# Substitutions in a nanobody designed against a bacterial toxin

Target, a bacterial toxin or one domain of it: MSEFDWNDEKNLFLEKTRGIGFEDVVFHIHNGDVLDVIRHPDKDRYPNQNIIILNVEGYVYLVPYVKEKGTRFLKTIIPSRKATREYLA

Starting nanobody: QVQLVESGGGLVQAGDSLRLSCAASGRTSRINAMAWFRQAPGKEREFVAAINLRRGSTYYADSVRGRFTISKDNAKNTVNLRMNSLKSEDTAIYYCAAQATEEDSSGEPTSEEVYWGQGTQVTVSS

Predicted complex (target, then binder):
Amino acid sequence: MSEFDWNDEKNLFLEKTRGIGFEDVVFHIHNGDVLDVIRHPDKDRYPNQNIIILNVEGYVYLVPYVKEKGTRFLKTIIPSRKATREYLA
Amino acid sequence: QVQLVESGGGLVQAGDSLRLSCAASGRTSRINAMAWFRQAPGKEREFVAAINLRRGSTYYADSVRGRFTISKDNAKNTVNLRMNSLKSEDTAIYYCAAQATEEDSSGEPTSEEVYWGQGTQVTVSS
């Protein structure tokens, strides 16, 4: 089982439109750049999701994921102005 | 959720032009970007073009730059792909994709999904 997995088409979409992909996320996780891991605040819509709060070179990204049989399946990579203020200000 | 319907595909000759359309319906207010991907027989799905719906910024694969144009029609939640100077290598099923975020009460995005259409066939004969 891989430690992380993701949808390849989503990864390509993110790389092209946002300039960051899941390989970058994995690099920063292993680099010790995780600031927090929280339960997704919308438990009704996303009852099984957690969010990695990730520092990427001074800007914070939210990385929602679900855990499937020991693998963290990464769902998306969301830049967060609010979390940047809260965690890095 | 979000439903996407592609149209405009067909059989054309090399050098011809086509215009593909992708109409979004459902919960469309949170769509922030739309894109076209394609998949040729025996190949992996590949990126073609994308547009950021807020800024209007466009992005293209190198193989289509200068020949294809992505644009939006804000009044209809529709994104178009105008394809000029078509080549046999452009033969593929073309898929529309839309990226949509959900924001909390403070306007902070907390989730994001990509929705896909079922595809439209483009065949370019030599």

The site comprises a helical stretch of the target (E9 to R18), strand residues Q49 and P64, loop residues H40, R45, Y46, T76 and I78, and helical K82. Initially, the nanobody's framework, CDR1 and CDR3 surround target F13, while CDR3 also reaches the loops. Numbering is sequential along each chain, not by an antibody scheme.

All structures and effects described here come from computation, and none from experiment. Each candidate is made from, and compared with, the working design, meaning the best one so far. Substitutions are always in the binder.

## 1. E112D

CDR3 residue E112 forms salt bridges with target K10 and R18, hydrogen-bonds to T76 and lies against T76 and I78. Shortening it to aspartate is predicted to improve binding, and E112D enters the working design. D112 keeps these contacts and adds a backbone hydrogen bond to target K10, while binder T101 gains a hydrogen bond to target R18. The shorter acid may draw the loop closer without sacrificing charge pairing.

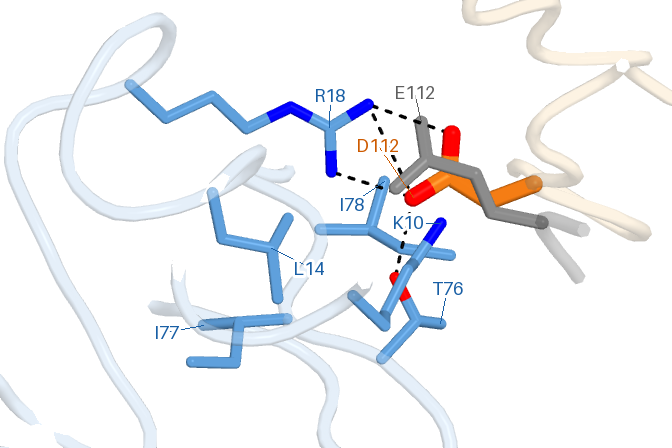
E112D beside target K10, R18, T76 and I78, with the old side chain gray, the new one orange and target residues blue. In every panel, a dashed line is a polar contact in that particular model; some don't hold up in repeat predictions, and the text doesn't count them.

## 2. A98P + D112T

In CDR3, A98 only grazes target F13, whereas D112 pairs with target K10 and R18. This candidate is predicted to impair binding severely and is discarded. It has no reliable modelled pose, so new contacts cannot be assigned. Proline may distort the loop's base, and threonine removes a charge, but their effects cannot be separated.

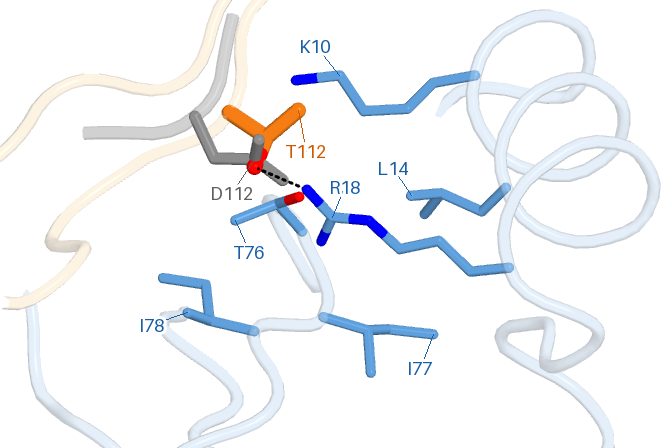
D112T near target K10, R18 and T76.

## 3. A33T

A33, in CDR1, rests against target T17. Threonine here is predicted to impair binding, so alanine stays. T33 touches both target F13 and T17, but binder T101 loses its hydrogen bond to target R18. A branched side chain may be too bulky this close to the helix.

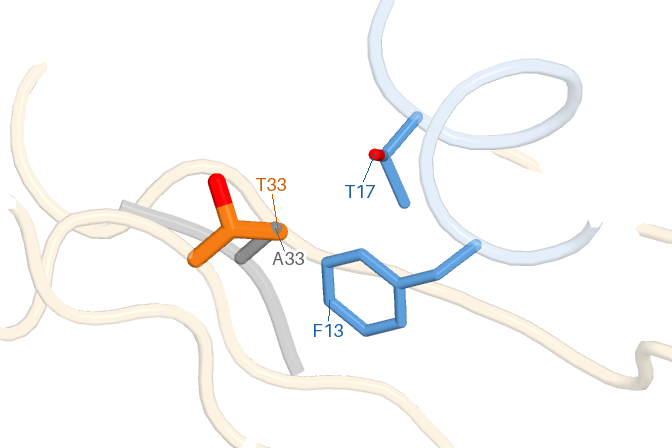
A33T with target F13 and T17.

## 4. D112V

Valine replaces the aspartate that bridges target K10 and R18 and hydrogen-bonds to T76. The substitution is predicted to impair binding and is dropped. V112 makes backbone hydrogen bonds to target K10 and T76 and contacts R18 and I78, but cannot form salt bridges. Binder E113 now pairs with target K10 and Q99 bonds to target R18, apparently without making up for the missing acid.

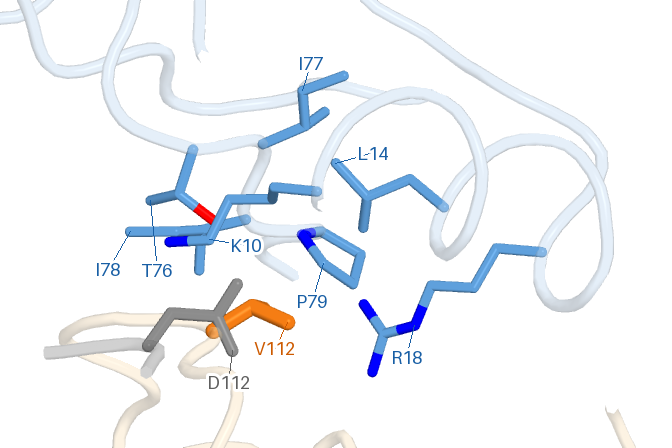
D112V among target K10, R18, T76 and I78.

## 5. A33F + T110S + E113D

A33 contacts target T17. In CDR3, T110 lightly brushes target H40, R45 and Y46, and E113 brushes K10 and Y46. Together the substitutions are predicted to impair binding greatly, and none is kept. No dependable pose emerges. Crowding by phenylalanine would fit the A33T result, although the other two changes may contribute.

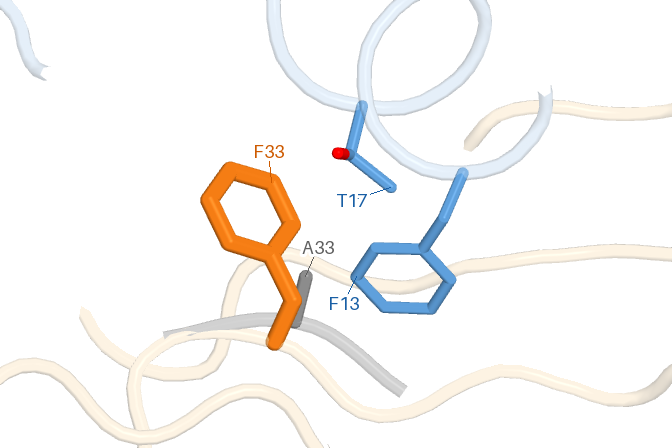
A33F next to target F13 and T17.

## 6. T101S

T101, in CDR3, hydrogen-bonds to target R18. Removing its methyl group is predicted to impair binding, and threonine remains. S101 hardly reaches target R18, and binder D112 loses contact with target I78, although binder E102 and S111 gain polar contacts with target R45 and Y46, respectively. The methyl may help orient the hydroxyl and steady the loop.

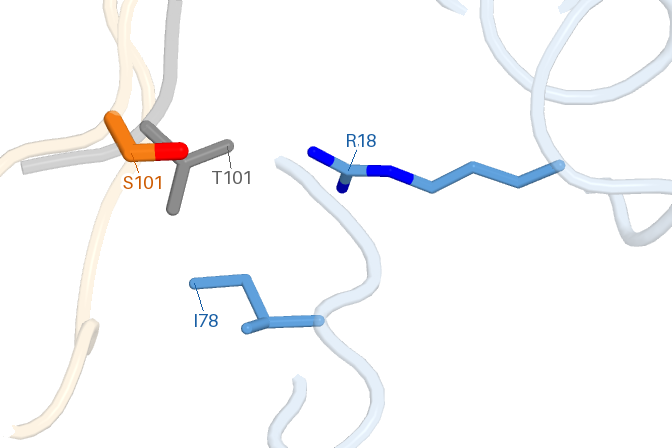
T101S with target R18 and I78.

## 7. Q99I + S111N + V114M

Three CDR3 residues change: Q99 lies on target F13, S111 on Y46, and V114 on K10 and F13. The combination is predicted to improve binding and becomes the working design. I99 and M114 each contact target K10 and F13, while N111 keeps Y46, reaches P64 and hydrogen-bonds to Q49. Better nonpolar coverage of the helix and the new bond plausibly outweigh lost hydrogen bonds to target R18, S80 and K82. No single substitution can be credited.

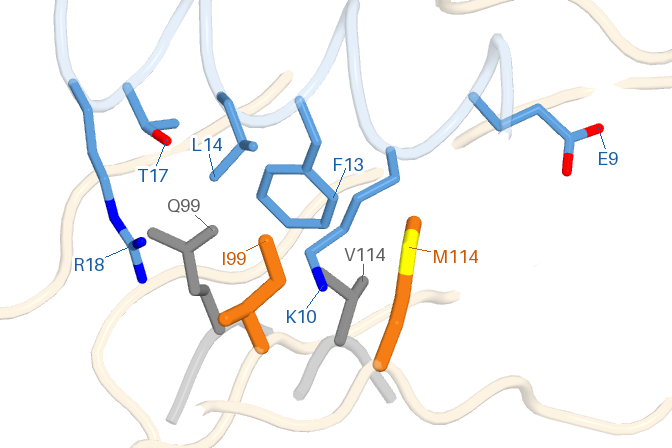
Q99I and V114M around target K10 and F13.

## 8. N111D

N111 sits against target Y46 and P64 and hydrogen-bonds to Q49. Its acidic counterpart is predicted to impair binding and is not adopted. D111 retains only the contact with target Y46. Because the two side chains are similar in shape, this niche probably prefers a neutral amide, which can donate a hydrogen bond and is less costly to bury.

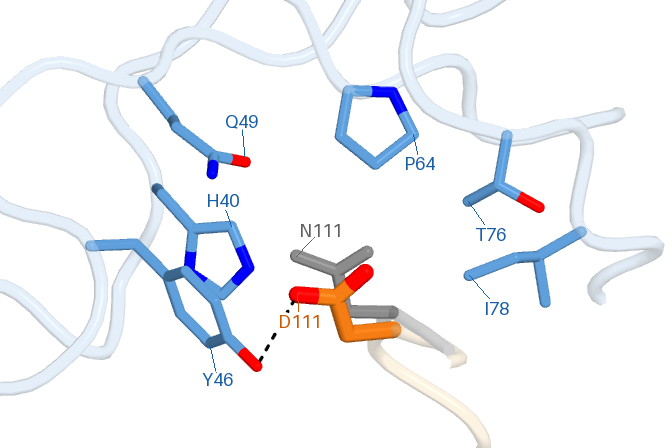
N111D near target Y46, Q49 and P64.

## 9. A100V + T110I

Within CDR3, A100 has no persistent target contact, and the T110 backbone hydrogen-bonds to target H40. The pair leaves predicted binding essentially unchanged and is not carried forward. V100 still makes no lasting contact, and I110 trades the bond for packing against target H40. Framework F37 gains target L12 while other helix contacts lapse, so gains and losses may cancel.

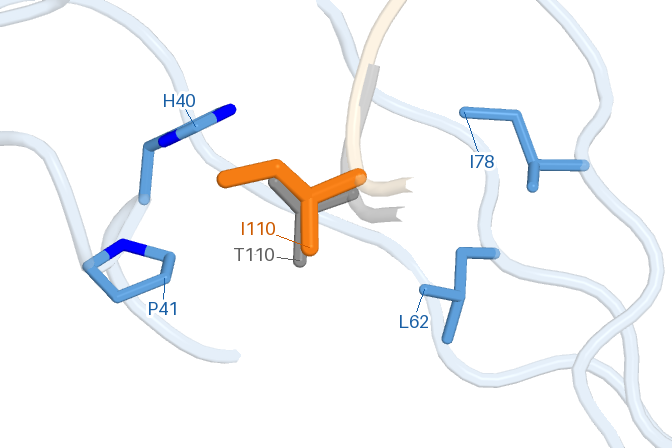
T110I beside target H40 and P41.

## 10. R30Y + M114I

R30, in CDR1, lies near the like-charged target R45, and M114 contacts target K10 and F13. This pair is predicted to impair binding sharply, leaving the working design as it was. Y30 finds no stable partner, I114 touches the same residues as methionine, and framework R45 loses its packing against target E9. These modest shifts do not explain so large an effect.

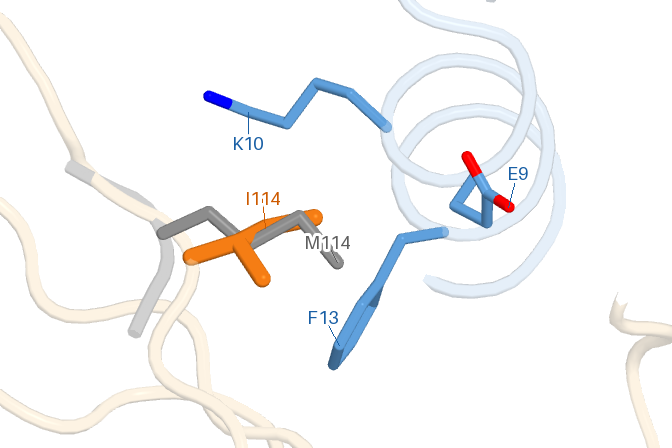
M114I with target E9, K10 and F13.

## 11. A33S + D112E

A33 now contacts target F13 and T17, while D112 bridges target K10 and R18 and bonds to T76. Predicted binding is about the same with both substitutions, and the candidate is set aside. S33 touches only target F13. E112 keeps the salt bridge to target R18, but its bridge to K10 gives way to a backbone hydrogen bond. Since candidate 1 favored aspartate, serine may be offsetting a cost of glutamate.

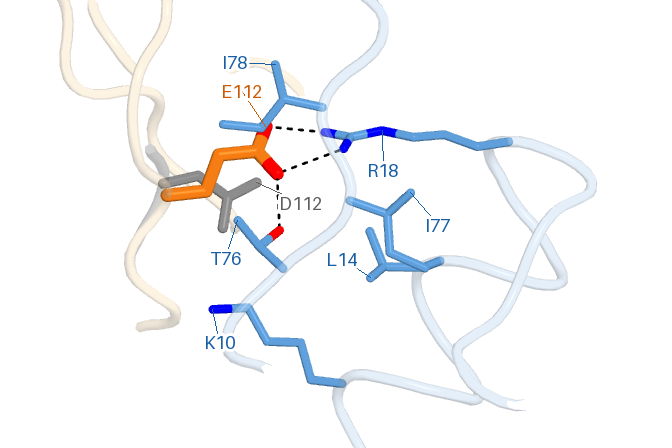
D112E between target K10, R18 and T76.

## 12. R30S + N111E

R30 is close to target R45, and N111 contacts target Y46, P64 and Q49. Replacing both is predicted to impair binding, so neither change is retained. S30 has no steady contact. E111 keeps target Y46 and P64 but hydrogen-bonds to H40 instead of Q49, and binder D112 loses its bridge to target K10. This agrees with N111D in suggesting that an acid fits poorly, though R30S may share the cost.

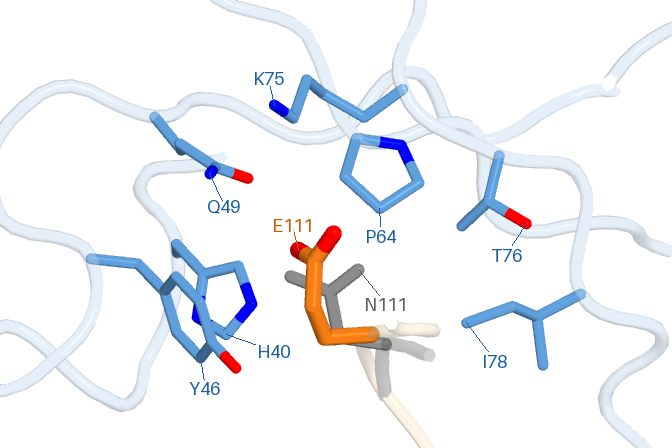
N111E among target H40, Y46, Q49 and P64.

## 13. A33S

A33, which touches target F13 and T17, now changes alone. Serine is predicted to improve binding and joins the working design. S33 contacts just target F13, and binder M114 gains target E9 as framework R45 loses its salt bridge to that residue. The contacts offer no clear explanation, though serine adds polarity without threonine's bulk. Comparison with candidate 11 again supports aspartate at position 112.

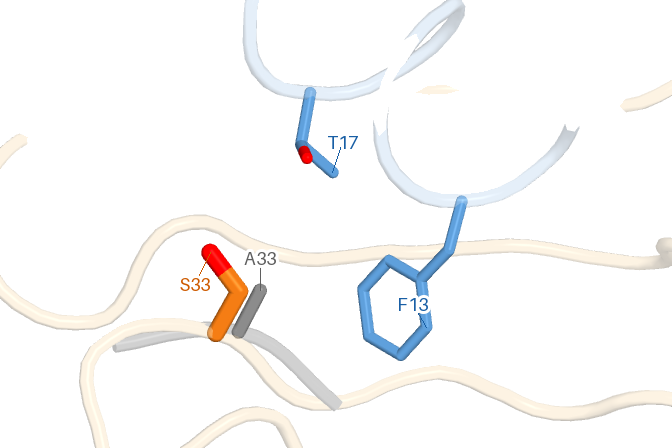
A33S with target F13 and T17.

## 14. N32D + N52K

N32, in CDR1, barely reaches target R18, and N52, in CDR2, has no consistent contact. The two substitutions are predicted to improve binding, and both are carried forward. D32 forms a salt bridge with target R18, K52 lies against T17, and framework F37 gains target L12. A second acid for that arginine and added coverage of the helix could each help, but neither is tested alone.

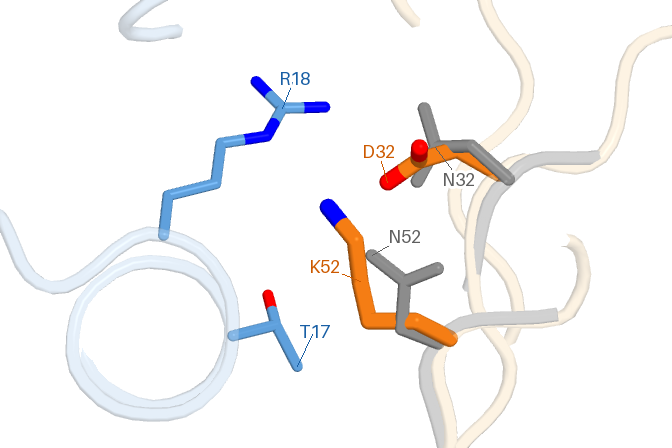
N52K and N32D beside target T17 and R18.

## 15. R27M + A97V + D104W

R27, in CDR1, makes no sustained contact. In CDR3, A97 rests on target F13 and D104 skims K82. The set is predicted to impair binding and is discarded. M27 remains unengaged, V97 keeps target F13, and W104 reaches P41. However, binder P109, N111 and M114 lose contacts with target I78, H40 and F13, respectively, suggesting that added bulk displaces CDR3.

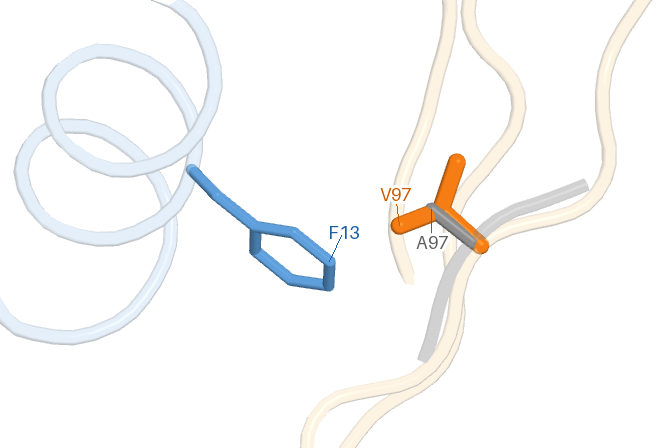
A97V against target F13.

## 16. E108D

E108, in CDR3, lies against target K82. The shorter acid makes no appreciable difference to predicted binding, and glutamate stays. D108 keeps the same contact, so side-chain length seems to matter less here than at position 112.

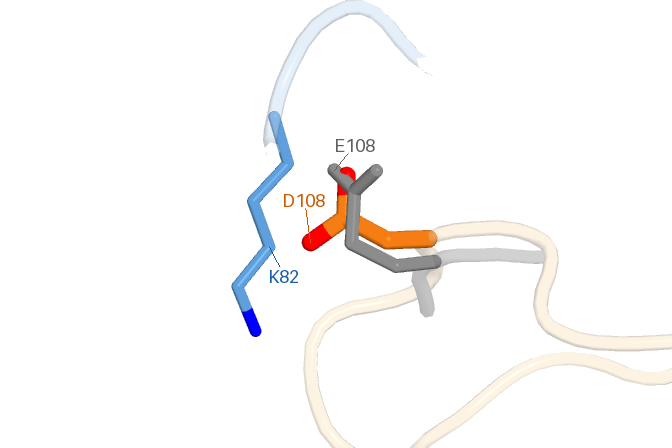
E108D next to target K82.

## 17. M34T + P109V

M34, in CDR1, grazes target F13, and P109, in CDR3, sits on target I78. Predicted binding holds roughly level, and the pair is not adopted. T34 remains marginal and V109 preserves the contact with target I78, although binder A97 and N111 lose target F13 and P64, respectively. Either compact nonpolar residue appears adequate at position 109.

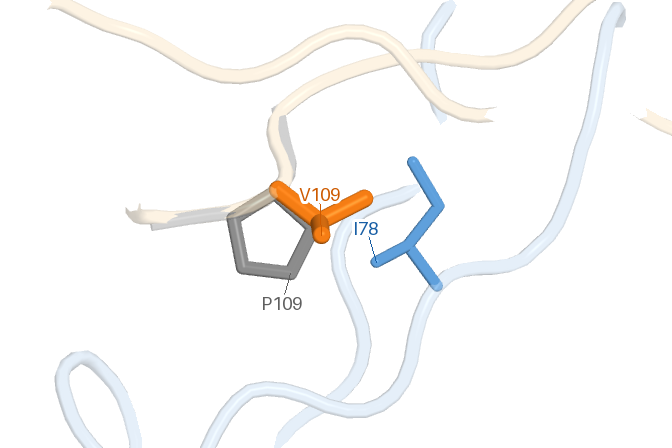
P109V with target I78.

## 18. M34T

M34, with its faint contact to target F13, changes by itself. The effect on predicted binding is negligible, and methionine is retained. T34 is equally peripheral, as expected where the side chain usually points into the nanobody core. This implies that P109V is also nearly neutral.

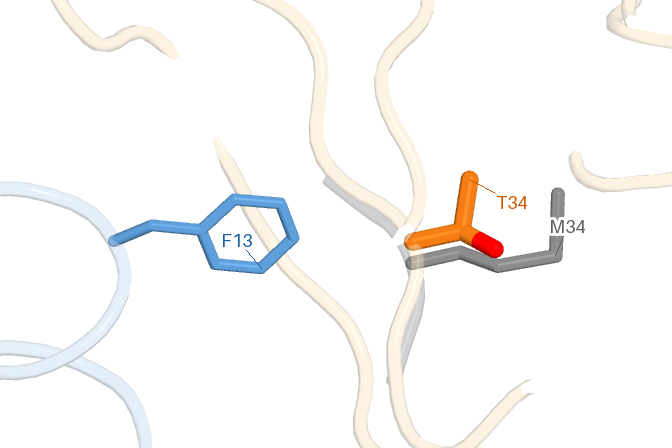
M34T near target F13.

## The resulting design and what the target favors

Candidate 14 is the best overall, carrying N32D + A33S + N52K + Q99I + S111N + E112D + V114M. Its modelled interface is confident, and it is predicted to bind far better than the starting nanobody.

Final sequence: QVQLVESGGGLVQAGDSLRLSCAASGRTSRIDSMAWFRQAPGKEREFVAAIKLRRGSTYYADSVRGRFTISKDNAKNTVNLRMNSLKSEDTAIYYCAAIATEEDSSGEPTNDEMYWGQGTQVTVSS

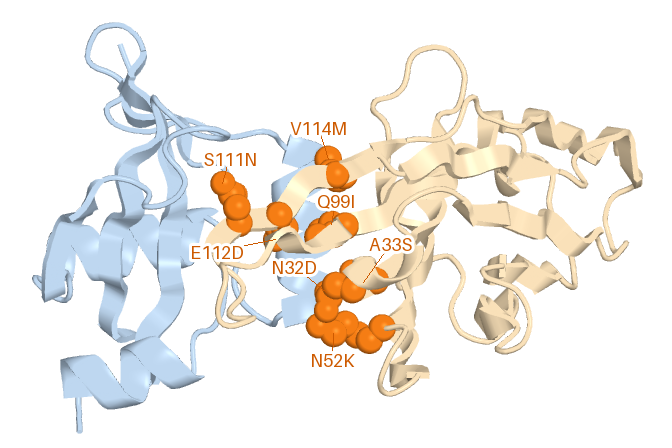
The final complex, with the target pale blue, the binder pale orange and side chains that differ from the start as orange spheres.

The predictions favor a close, largely nonpolar enclosure of target F13, formed by binder S33, A35, F37, A97, I99 and M114, with F47, K52 and Y59 covering target K16 and T17. Position 33 does best with a small side chain, serine above alanine. The basic patch of target K10 and R18 favors a short acid at binder position 112, supported by D32. Position 111 suits a neutral amide facing target Y46, Q49 and P64, and threonine is preferred to serine at 101. Positions 34, 108 and 109 tolerate the replacements tried.

The predictions argue against bulk at position 33, an acid at 111 and loss of the charge at 112. A98P, A97V, M114I and replacements of R30 also warrant caution, although each appears only alongside other substitutions.